The target is a TIGR04338 family metallohydrolase. The site of interest runs along a helix near its N-terminus and takes in a neighboring strand and part of a C-terminal helix.

Target sequence: MTARDTQRGRVYAAEQFVRTMFDRAAQHSSRAIDLFGTQLTLPPEAKFGSVESVQRYVDDVLARVGAAPVTVRARRGAAAAHYENVAGAAVIAVPEGSGTWALRELVVLHELAHHLCPDGPAHGPGFVSTYCELCATVMGPEVGLVLRMVYAKEGVG

Starting minibinder, 94 residues: SRREEAIRVIEEYLREFEDFDFDREDLSDEERENYLRYRGSLMLLLVIVERDKDGNEEGFDEAIEFIEEVLAEDPDLPEEYKERLRSIRDILKS

This is the structural model for those sequences.
Amino acid sequence: MTARDTQRGRVYAAEQFVRTMFDRAAQHSSRAIDLFGTQLTLPPEAKFGSVESVQRYVDDVLARVGAAPVTVRARRGAAAAHYENVAGAAVIAVPEGSGTWALRELVVLHELAHHLCPDGPAHGPGFVSTYCELCATVMGPEVGLVLRMVYAKEGVG
Amino acid sequence: SRREEAIRVIEEYLREFEDFDFDREDLSDEERENYLRYRGSLMLLLVIVERDKDGNEEGFDEAIEFIEEVLAEDPDLPEEYKERLRSIRDILKS
């Protein structure tokens, strides 16, 4: 029996808020934001047009952080990305089609954080720390800071 | 003031989610995403409106623009939530 994933909903709420901020920044000429009194500039977020492009991105990230490989595949009939590890075979399944929420950098890095933090509750403090550090490393320190600020606001431990 | 009224209404709508269980087994992935997007929009709207606490209205124009973007870009958002966003917009325009 794995530990209960008691903050999953709050994690998803926090991350949706962050994705909304990135979507808004992408629509405007300035990426500068004032979040809870802190001035930040959001970097661009990569978007992916294919499963192959997600695979290349995942390979590059995992090579950079020195972690074991993950296979990216299409996920039939679903709107959300998913990480699984069955018998040592690590997979990120992404919905097909360009422009879906599942085909964006923040979502792919969320699934990679599961790969990098396999122990404990799926969305526990270990996952949260891993995801923040991964985003800071890959996308820039501002993204890690935004995630930490929003997680704190949402009561995520 | 309009700012105080808008904040009060946004916070009232956010309180609906205070004990909400986004992990309920009876929610589809689509339903959960709609709730999360709506709540996220309310949170960001609150941030924008509170930024202009000294009474200037530049944040009001930004908040109105954001609401109009959400209404235009999320056709699947439940009509009740759309009406709530319009209500906030009307307060800001008053």

Every structure and outcome here is a prediction, with no experimental measurement behind it. Each variant is made from the current lead, the best design so far. We begin with the starting design, which has no reliable placement on the target and so no contacts to go by.

## Variant 1

Problem: After the binder swaps R37→M, R39→S and R51→L in helix 2 and E65→T in helix 3, does predicted binding go down?

Solution: Yes, it goes down. Four charged side chains are gone, but without a dependable pose, no contact explains the loss.

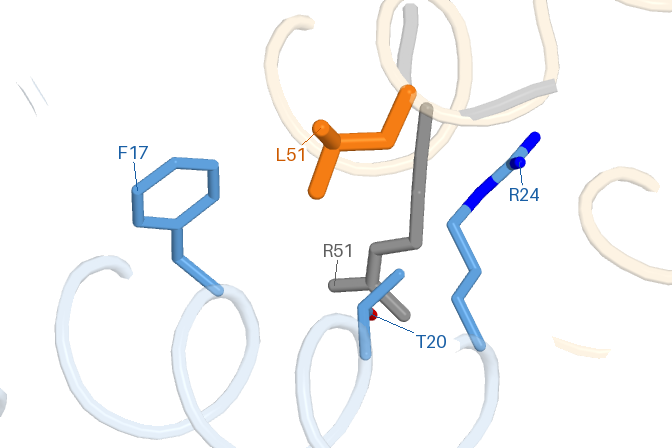
R51→L near target F17, T20 and R24, with the old binder overlaid on the new pose, the old side chain gray, the new one orange and target residues blue. These views use one predicted model apiece and draw its polar contacts as dashes; a bond that most other predictions lack is treated as absent in the text.

## Variant 2

Problem: With G40→V in helix 2 and E62→Y in helix 3, is the variant predicted to bind more tightly than the current lead?

Solution: No, less tightly. Both swaps add hydrophobic bulk, yet the binder's placement stays uncertain and neither can be blamed individually.

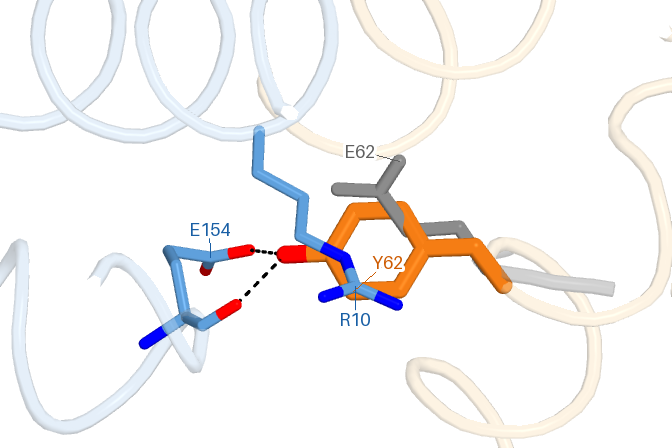
E62→Y near target R10 and E154, with the old binder overlaid on the new pose.

## Variant 3

Problem: Would F22→G in a loop, L44→I and I48→V in helix 2, and E65→F in helix 3 make the binder better?

Solution: Probably not; it looks worse. Glycine may loosen the loop, but there is no trustworthy interface to check this against.

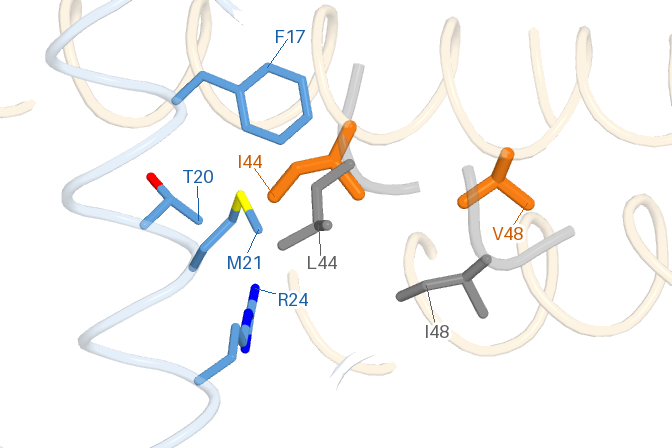
L44→I and I48→V near target F17, T20, M21 and R24.

## Variant 4

Problem: How would you rate the effect of M43→I, in helix 2, on predicted binding?

Solution: Harmful, most likely. The pose remains unresolved, so it is unclear why branched isoleucine does worse than flexible methionine.

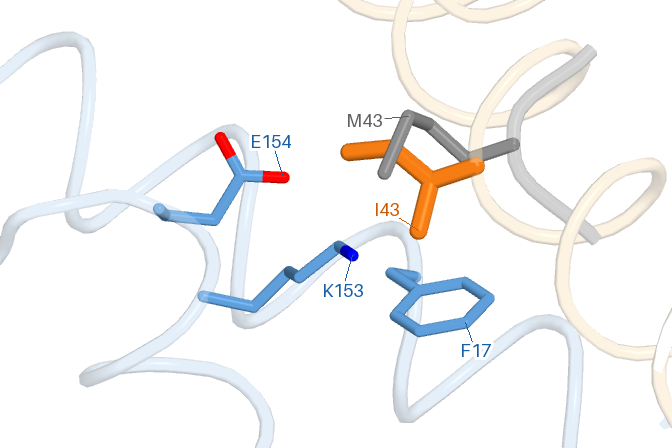
M43→I near target F17, K153 and E154.

## Variant 5

Problem: R39→L trades a positive charge in helix 2 for a hydrophobic side chain. Should it be avoided?

Solution: Yes, predicted binding drops. No settled pose emerges to show why.

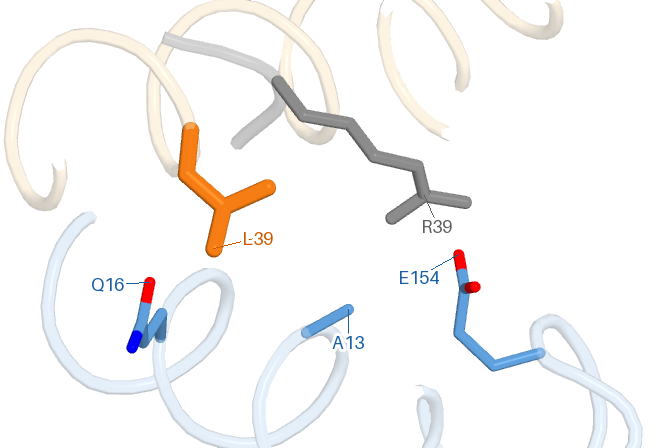
R39→L near target A13, Q16 and E154.

## Variant 6

Problem: What is the net effect of E33→Q and I48→W in helix 2, together with E62→K and E69→W in helix 3?

Solution: A net loss in predicted binding. Two large aromatics and a charge reversal bring no convincing placement, and their effects cannot be separated.

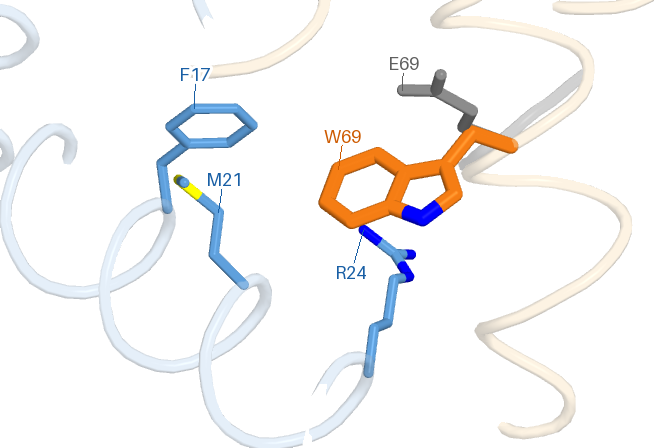
E69→W near target F17, M21 and R24, with the old binder overlaid on the new pose.

## Variant 7

Problem: After E33→D, L36→I and R37→K in helix 2 and N56→L in a loop, does predicted binding go down?

Solution: No, it stays about level. The helix swaps are chemically conservative, and the pose is still undetermined. The starting design remains the current lead.

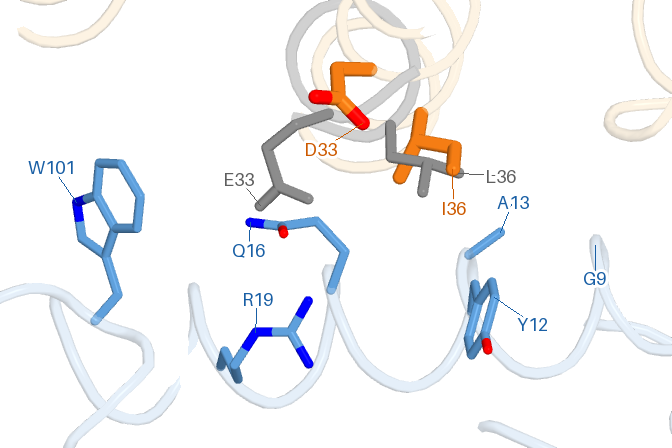
L36→I and E33→D near target Y12, A13, Q16 and W101.

## Variant 8

Problem: Is the variant with E69→L, in helix 3, predicted to bind more tightly than the current lead?

Solution: Yes, far more tightly, and it becomes the current lead. The binder now takes a well-defined position, with L69 resting against target Q27. Leucine can cover the hydrocarbon stem of that glutamine, and losing the negative charge may also ease the approach to nearby target D23.

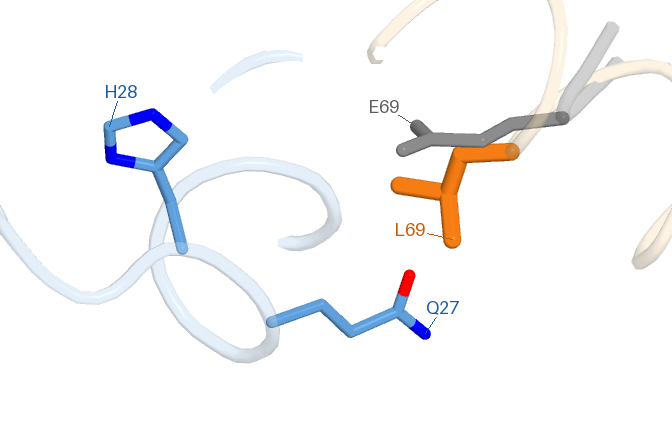
E69→L near target Q27 and H28.

## Variant 9

Problem: In helix 2, E33 grazes target Q16 and W101, while L36 lies against target Y12, A13 and Q16. In helix 3, E65 brushes target H28 and E73 has no lasting partner. Would E33→R, L36→F, E65→R and E73→Y make the binder better?

Solution: Probably not; it looks worse. The binder shifts: R65 forms a salt bridge with target E133, and Y73 meets target R64, T137 and V138. Binder F36 only skims target P141 and E142, and R33 finds no stable contact. Phenylalanine may be too bulky for leucine's old place, though any of the swaps could drive the move.

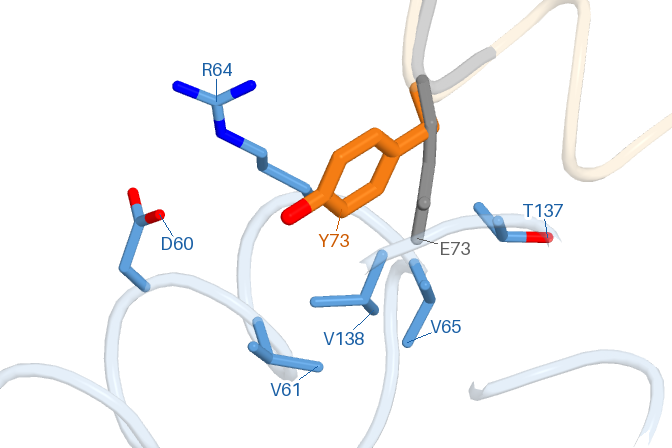
E73→Y near target R64, T137 and V138, with the old binder overlaid on the new pose.

## Variant 10

Problem: In helix 2, R37 just reaches target Q16, and M43 packs against target F17 and E154. How would you rate R37→Y with M43→F?

Solution: Very harmful, most likely. The binder loses its defined placement. A rigid ring may fit poorly where methionine can bend, but the tyrosine could equally be responsible.

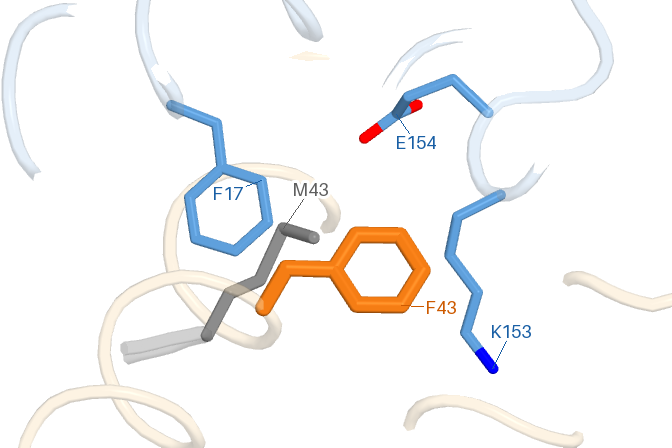
M43→F near target F17, K153 and E154.

## Variant 11

Problem: Binder R51, in helix 2, leans on target D34 in the strand. Should R51→Q be avoided?

Solution: As a lone swap on this lead, yes: predicted binding drops sharply and the pose becomes unreliable. This lead may depend on arginine's reach or its attraction to the aspartate.

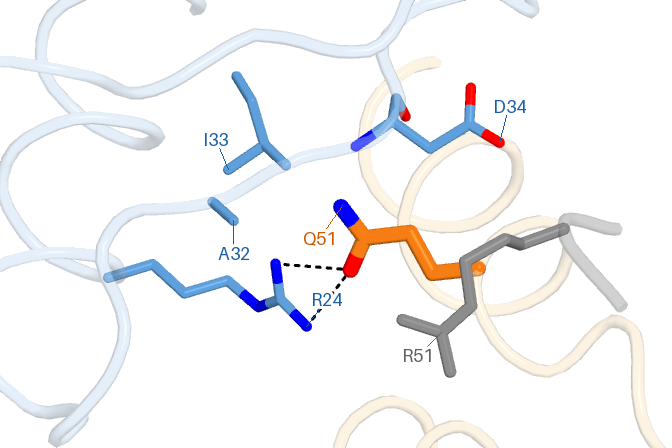
R51→Q near target R24, A32, I33 and D34.

## Variant 12

Problem: Binder E73, in helix 3, has no consistent contact with the target. What is the net effect of E73→K?

Solution: A large net loss in predicted binding. The charge reversal leaves no dependable pose, a result the contacts do not explain.

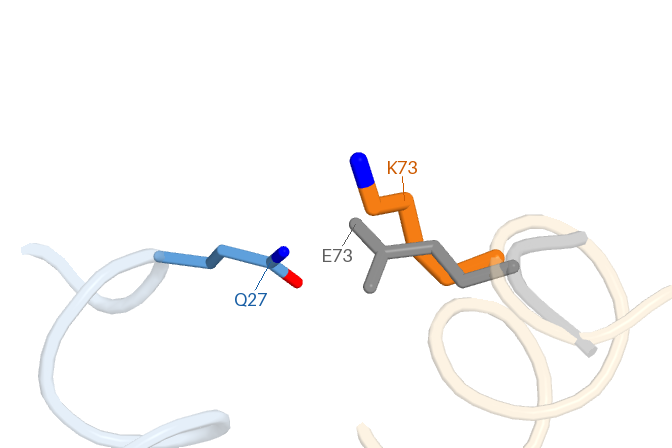
E73→K near target Q27, with the variant overlaid on the earlier design's pose.

## Variant 13

Problem: Binder loop residue E25 has no regular partner. In helix 2, R37 brushes target Q16, G40 grazes target F17 and T20, and R51 leans on target D34. After E25→D, R37→K, G40→N and R51→Q, does predicted binding go down?

Solution: No, it rises greatly, and all four swaps enter the current lead. Binder N40 hydrogen-bonds to target Q16 and the backbone of target A13, and packs against target F17. Binder Q51 keeps the contact with target D34 and adds a hydrogen bond to its backbone, while D25 and K37 remain as peripheral as their predecessors.

Elsewhere, binder I48 gains target R24, binder L36 loses target Y12 and Q16, and binder D23 trades its hydrogen bond to target G9 for packing. Asparagine plausibly fills space that glycine leaves empty, which might make the previously harmful Q51 tolerable, but no swap is isolated here.

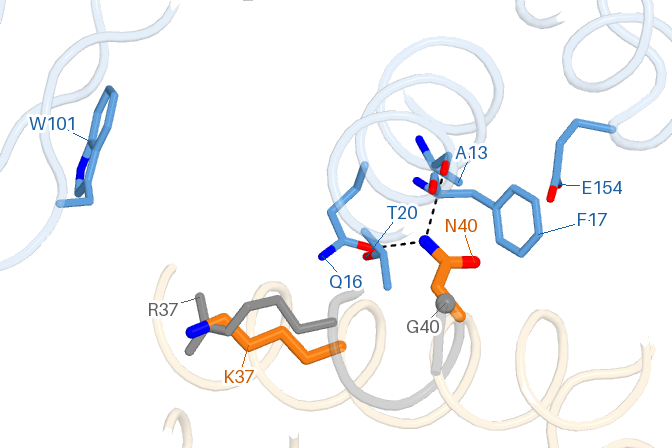
G40→N and R37→K near target A13, Q16, F17 and T20.

## Variant 14

Problem: Binder L44, in helix 2, nestles among target F17, T20, M21 and R24. Is the L44→M variant predicted to bind more tightly than the current lead?

Solution: No, far less tightly. Methionine touches the same residues, but binder N40 loses its hydrogen bonds and binder D23 leaves target G9, although binder L36 regains target Q16. The longer side chain may nudge the helix enough to spoil the alignment that hydrogen bonds need.

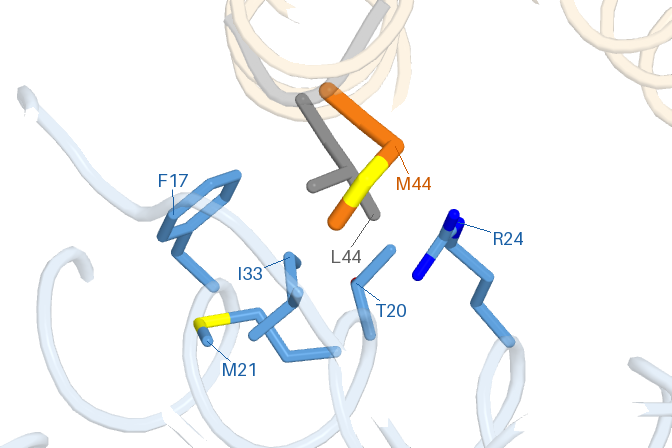
L44→M near target F17, T20, M21, R24 and I33.

## Variant 15

Problem: Binder L36, in helix 2, now rests on target A13, and E73, in helix 3, grazes target Q27. Would L36→I with E73→K make the binder better?

Solution: Probably, yes, and both swaps join the current lead. Binder I36 spans target Y12, A13 and Q16, while K73 forms a salt bridge with target D23. In the binder's loop, F22 gains target G9. The binder's own D23 gains target Q7 and a hydrogen bond to the backbone of target G9, but loses its salt bridge with target R8.

Branched isoleucine may fit this stretch of helix better, and lysine complements the aspartate's charge. Context seems to matter, since E73→K alone is harmful in variant 12 and L36→I belongs to the neutral set in variant 7.

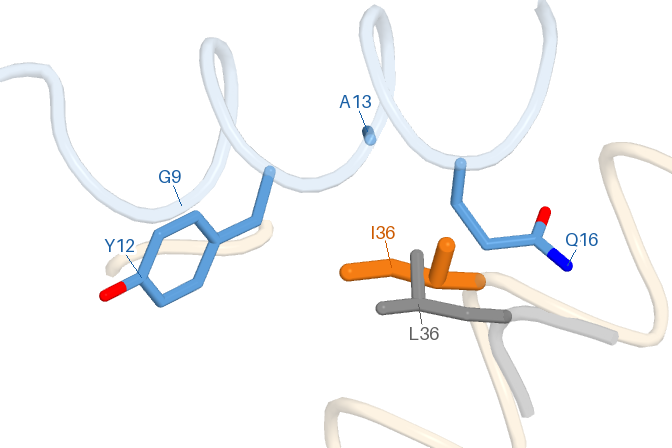
L36→I near target G9, Y12, A13 and Q16.

## Variant 16

Problem: Binder loop residue D23 engages target Q7, G9 and R10 through packing, hydrogen bonds and a salt bridge. On the binder's helices, I36 covers target Y12, A13 and Q16, Q51 holds target I33 and D34, and L69 touches target D23 and Q27. How would you rate D23→Y, I36→T, Q51→N and L69→H together?

Solution: Very harmful, most likely. The binder relocates, with Y23 lying against target S53, R56, Y57 and D60 and hydrogen-bonding to target R56 and D60. The other new residues make no lasting contact. Disturbing several anchors at once probably undoes the previous fit.

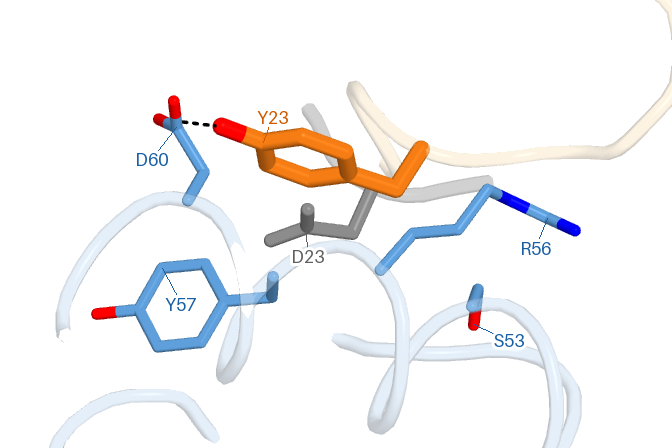
D23→Y near target S53, R56, Y57 and D60, with the old binder overlaid on the new pose.

## Variant 17

Problem: Binder loop residue F22 covers target G9 and A13, while E33 in helix 2 has no persistent contact. Should F22→A with E33→D be avoided?

Solution: Yes, predicted binding drops steeply. Binder A22 touches target G9 and R10, and D33 just reaches target Q16. Binder I36 loses target Y12, N40 loses its hydrogen bond to target Q16, and L69 loses target D23. Small glycine and alanine residues on the target leave room for a ring, so removing it is the likelier cause, though E33→D may contribute.

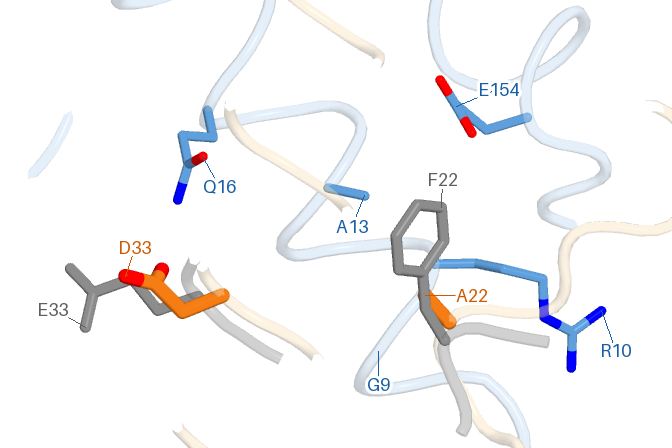
F22→A and E33→D near target G9, R10, A13 and Q16.

## What this target wants

The best design is variant 15, whose predicted binding far exceeds that of the start. It carries E25→D, L36→I, R37→K, G40→N, R51→Q, E69→L and E73→K.

Final sequence: SRREEAIRVIEEYLREFEDFDFDRDDLSDEERENYIKYRNSLMLLLVIVEQDKDGNEEGFDEAIEFIELVLAKDPDLPEEYKERLRSIRDILKS

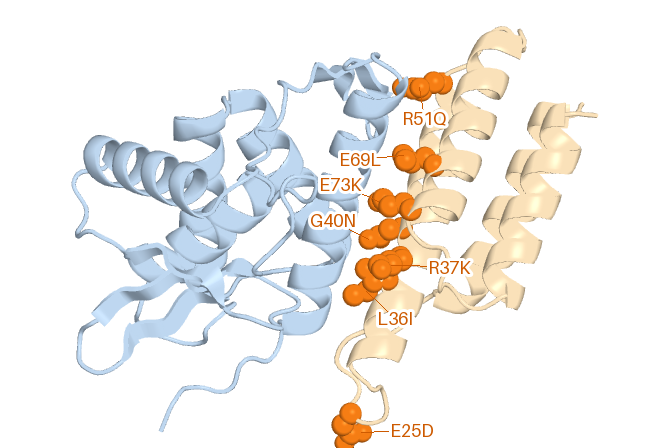
The final complex, with the target pale blue, the binder pale orange and side chains that differ from the start as orange spheres.

The predictions favor a binder whose helix 2 lays medium-sized hydrophobic side chains along the site. I36 sits on target Y12, A13 and Q16, M43 and L44 flank target F17, V47 meets target I33, and I48 meets target R24. Polar partners lie among them: N40 hydrogen-bonds to target A13 and Q16, Q51 hydrogen-bonds to target D34, and positive R39 pairs with target E154.

On helix 3 they favor leucine at 69, the only swap to help when tried alone, and aromatic F66 against target T20 and R24. Around these, E62 pairs with target R24, K73 pairs with target D23, and E65 hydrogen-bonds to target H28. In the loop they favor aromatic F22 over target G9 and A13, and an acid at binder position 23 facing target R10.

The predictions disfavor methionine at binder position 44 and, at least in the starting design, isoleucine at 43 and leucine at 39. Combinations that shrink F22 or put aromatics at 36, 37 or 43 also fare poorly. Q51 and K73 are favored only in company with other swaps, so each should be judged within the interface that surrounds it.